The binder covered a patch of strands and loops on CheW, a chemotaxis protein from Inhella, where exposed hydrophobic side chains lay among arginines and acidic residues. It was a helical minibinder of 65 residues, and its first two helices faced this surface.

Target sequence: MFSSAVPETDTLPDDPRRVLTFSLAGADYALDLRWVREIRTPETPTPLPGQPPAVLGVTNLRGDMVPLLCLRTQLQQAAPTQGSGAVVVVQLPRGLLGLLVDAVQDVRELDAGDLRPPPFPQGRAAHLLGLYQTGRQPLQLLDPMALASDAALH

Starting binder: DSEEFREKLIKLFIEMKKLMKDASEDTREEFSKKFQEILDTSENPEELMERMVELLKEFLKELNQ

Every structure here, and every gain, loss or tie, was a computational estimate, not a measurement. Each candidate carried one substitution and was compared with the parent, the best design up to that point.

I14D was a large predicted loss for binding. In the parent, I14 on helix 1 rested against target D106; the candidate could not be placed reliably. Aspartate probably cost nonpolar contact while setting one negative charge beside another.

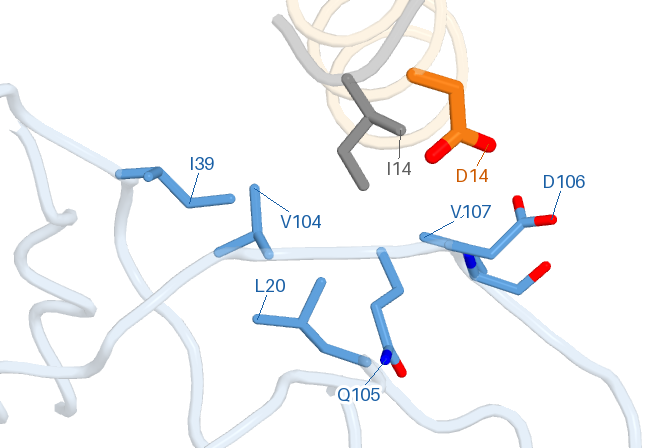
I14D laid onto the parent's pose near target V104, Q105 and D106, with the old side chain gray, the new one orange and target residues blue. Here and below, any dashes link polar atoms that lie close in one sampled model; the text follows the consensus of the predictions, so the two can differ.

F13L in the binder was expected to lower affinity sharply. The helix 1 ring had lain against target I39 and V104, and with leucine no dependable complex emerged. Leucine is also hydrophobic, but may have been too small to span the two.

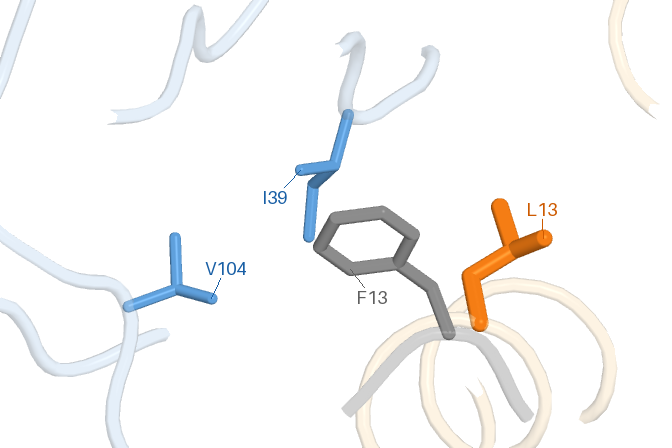
F13L beside target I39 and V104.

For the I10F candidate, predicted binding was weaker than the parent's. I10 on helix 1 had nestled among target L33, V36 and I39, whereas the candidate's placement was uncertain. A rigid ring plausibly crowded a space that suited isoleucine.

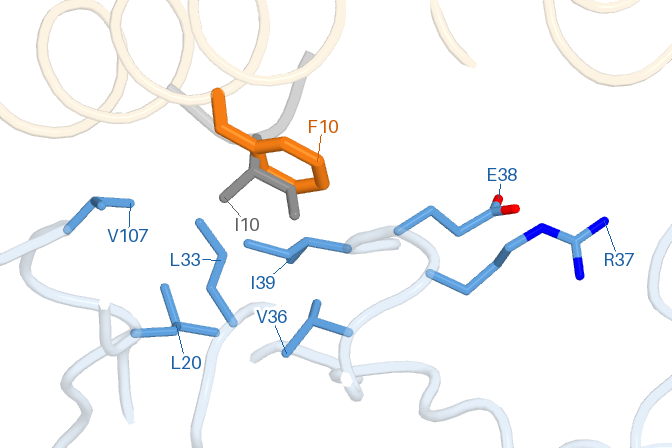
I10F laid onto the parent's pose, with target L33, V36 and I39.

The D40Q candidate's modelled engagement with the target fell steeply. D40 on helix 2 had formed salt bridges with target R40 and R62. Neutral glutamine can hydrogen-bond but cannot balance those charges, which may explain why no clear binding mode remained.

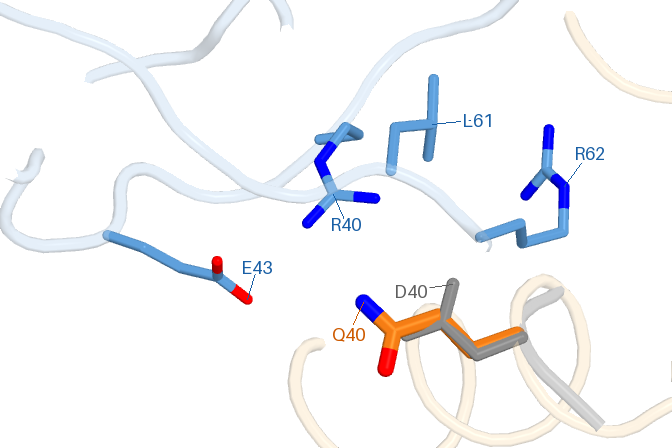
D40Q near target R40, E43 and R62.

F13I was a large computed loss for binding. With the ring gone from target I39 and V104, the binder's position was again unresolved. Together with the leucine result, this suggested that the site needed aromatic size or shape as well as hydrophobicity.

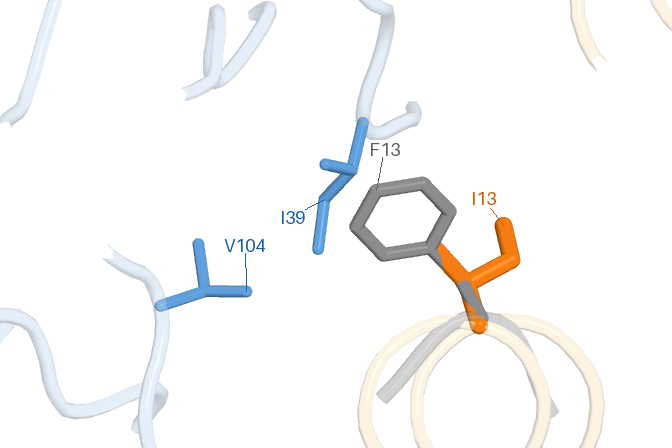
F13I beside target I39 and V104.

I14F was expected to lower affinity greatly. Isoleucine's contact with target D106 gave way to no trustworthy arrangement. Since both a small acid and a large ring fared badly, a medium-sized aliphatic side chain seemed to fit this spot best.

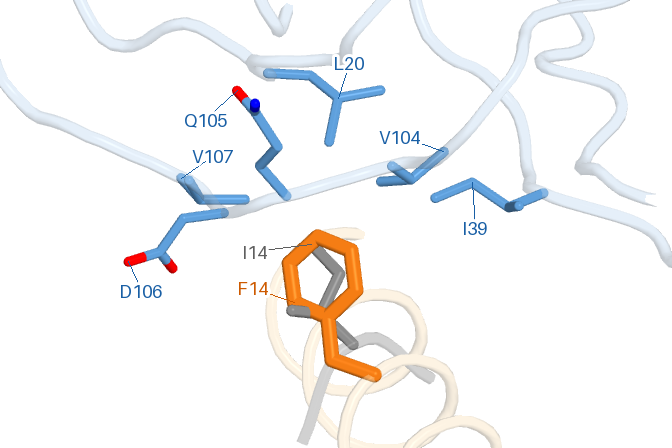
I14F near target V104, Q105, D106 and V107.

For D40E, binding was predicted to be weaker than the parent's. Glutamate kept the salt bridge to target R40 and stayed near the like charge of target E43, but lost target R62. Binder Q36 also gave up its hydrogen bonds and packing with target T41, gaining a hydrogen bond to target R40. One extra methylene apparently upset the polar network along helix 2.

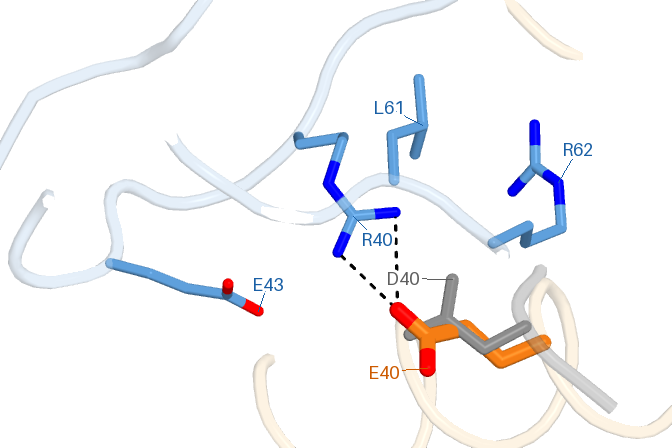
D40E near target R40, E43 and R62.

The E7Q candidate's engagement faded markedly in the prediction. E7 on helix 1 had paired with target R18 and touched target L33; with glutamine, the binder found no convincing position. The two side chains are similar in size, so the missing charge was the likely cause.

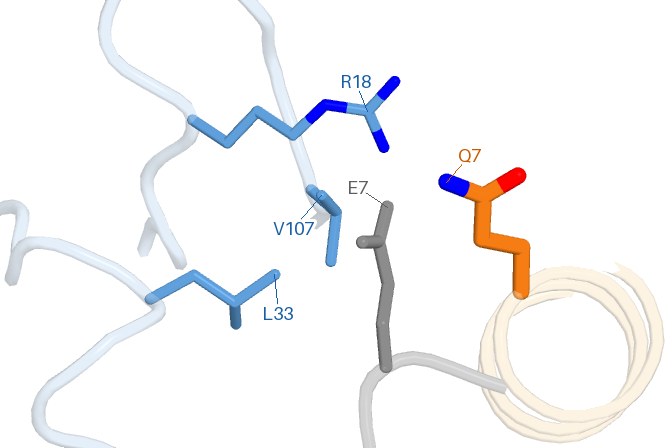
E7Q laid onto the parent's pose, with target R18, L33 and V107.

T27I was binding-neutral by computation. Neither threonine nor isoleucine at this helix 2 position made lasting contact with the target, which probably explained the tie. The substitution was not kept.

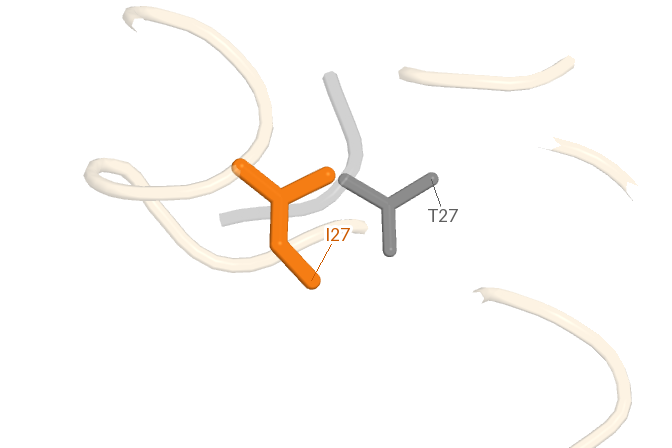
T27I, with no target residue close enough to draw.

L39V was expected to leave affinity about intact. L39 on helix 2 had hydrogen-bonded to target R62 through its backbone. Valine only grazed target E38 and R62, and binder D40 came near the like charge of target E38. The smaller nonpolar side chain seemed tolerable, but the parent was retained.

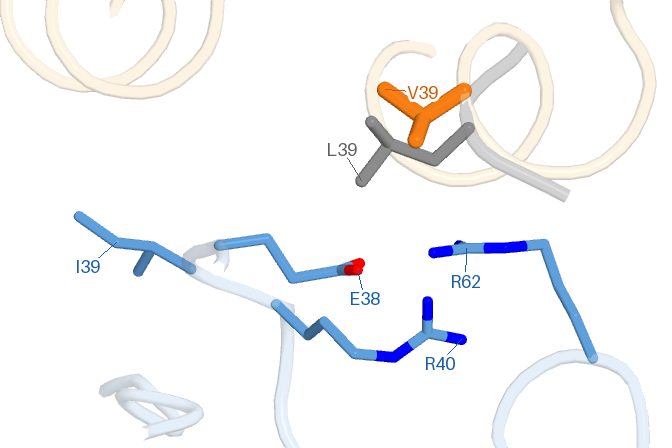
L39V near target E38, R40 and R62.

For the D40Y candidate, expected binding was weaker than the parent's. Tyrosine could not reproduce aspartate's salt bridges with target R40 and R62, and the complex was poorly defined. Aromatic rings can stack on arginine, but that apparently offered too little here.

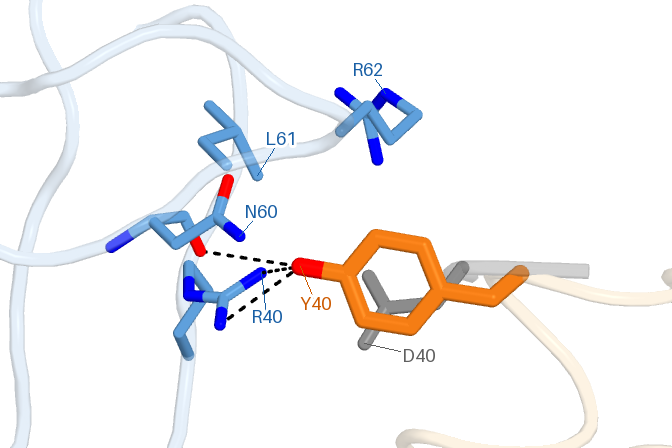
D40Y near target R40, N60, L61 and R62.

The L39H candidate's modelled engagement weakened. Its placement was too uncertain to show whether the backbone hydrogen bond to target R62 survived. Given that valine was tolerated, histidine's polarity or ring shape may have been a poor match beside the target's arginines.

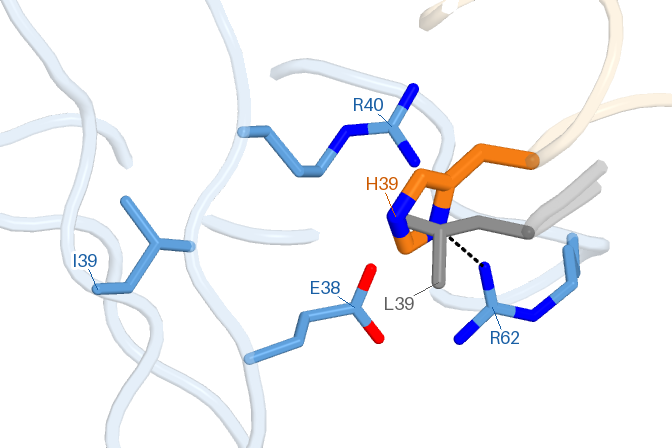
L39H near target E38, R40 and R62.

D40K was a large predicted loss for binding. It put a positive charge where aspartate had bridged target R40 and R62, and no reliable complex resulted, presumably through repulsion. The replacements at this position together pointed to a need for both negative charge and short reach.

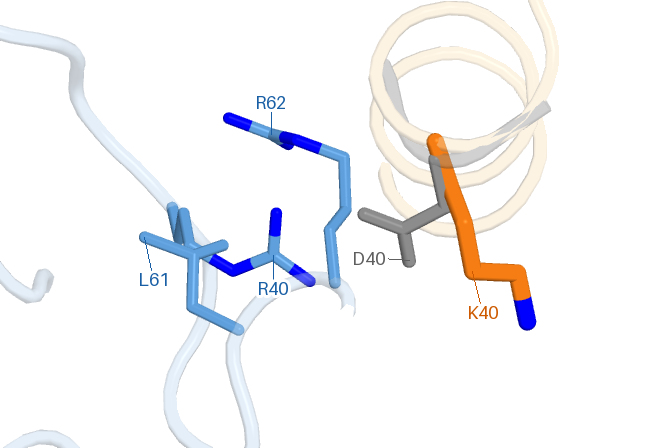
D40K laid onto the parent's pose, with target R40, L61 and R62.

K11E was expected to lower affinity. K11 on helix 1 had leaned on target V107 while sitting near the like charge of target R18. Glutamate might have paired with that arginine, but it made no persistent contact, and the binder adopted a different pose. Lysine's packing may have been worth more than its charge cost.

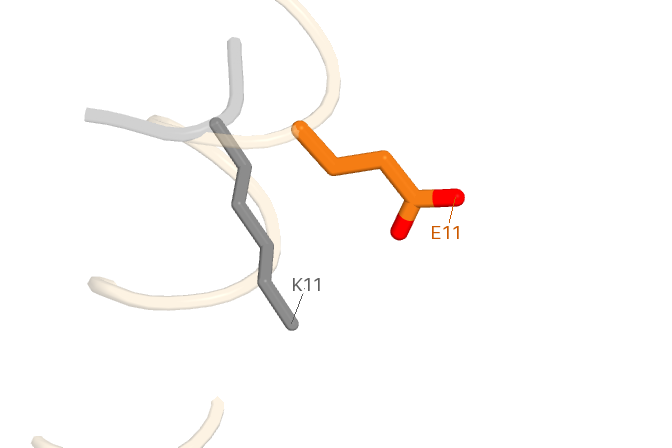
K11E with the parent laid onto the new pose and no target residue close enough to draw.

For Q36N, predicted binding was much stronger than the parent's. On helix 2, asparagine kept glutamine's contacts: it lay against target R40 and T41 and hydrogen-bonded to target E43 and to both the side chain and backbone of T41. On helix 1, R6 gained a hydrogen bond to the backbone of target V36, and binder E7 and I10 reached target V107. Binder I10 lost contact with target V36, as did binder F13 with target V104. The shorter amide may have held the same partners with less flexibility, though the contacts did not clearly explain so large a gain. This candidate became the parent.

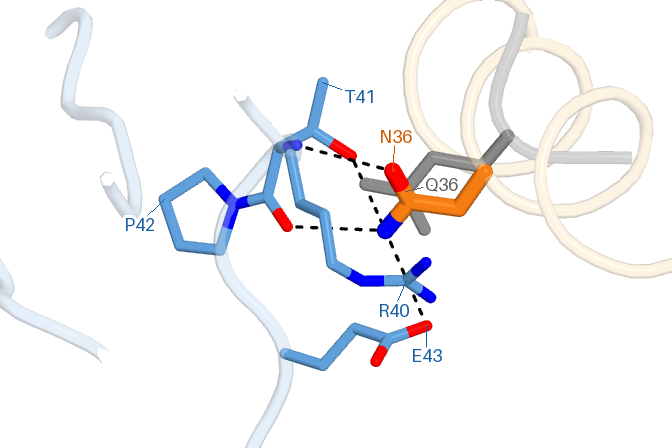
Q36N near target R40, T41, P42 and E43.

The R6M candidate's computed engagement intensified relative to its Q36N parent. Arginine on helix 1 had bonded to the backbone of target V36 and rested on target R37. Methionine traded that bond for packing along target L33, V36, R37 and E38. Binder I10 also gained target L20, while binder F13 lost target R40 and binder E3 approached the like charge of target D32. A flexible, uncharged chain probably suited this partly nonpolar stretch better than one arginine set against another. The substitution was kept.

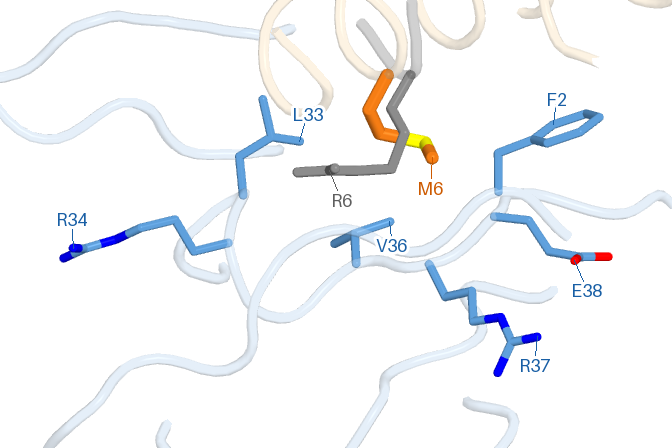
R6M near target L33, V36, R37 and E38.

The best design overall was Q36N+R6M, predicted to bind far better than the starting binder, with a confidently modelled interface.

Final binder: DSEEFMEKLIKLFIEMKKLMKDASEDTREEFSKKFNEILDTSENPEELMERMVELLKEFLKELNQ

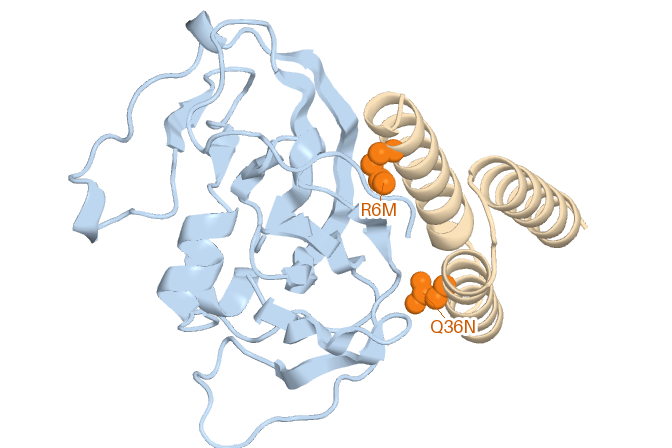
The final complex, with the target pale blue, the binder pale orange and the Q36N+R6M side chains as orange spheres.

For this target, the predictions favored a nonpolar face on helix 1 with closely fitted side chains: M6 along target L33 and V36 to E38, I10 against target L20, I39 and V107, aromatic F13 over target I39 and V104, and I14 beside target V104 to D106. Next to that face, they favored acidic E7 opposite target R18, and lysine over glutamate at binder position 11. On helix 2 they preferred short polar side chains, with N36 hydrogen-bonding to target T41 and E43, and D40 bridging target R40 and R62. Binder position 39 accepted leucine or valine, and position 27 threonine or isoleucine.

The changes to avoid in the binder, by the same predictions, were removing the charge at 7 or 40, lengthening the side chain at 36 or 40, making 13 aliphatic, and placing phenylalanine at 10 or 14, aspartate at 14 or histidine at 39.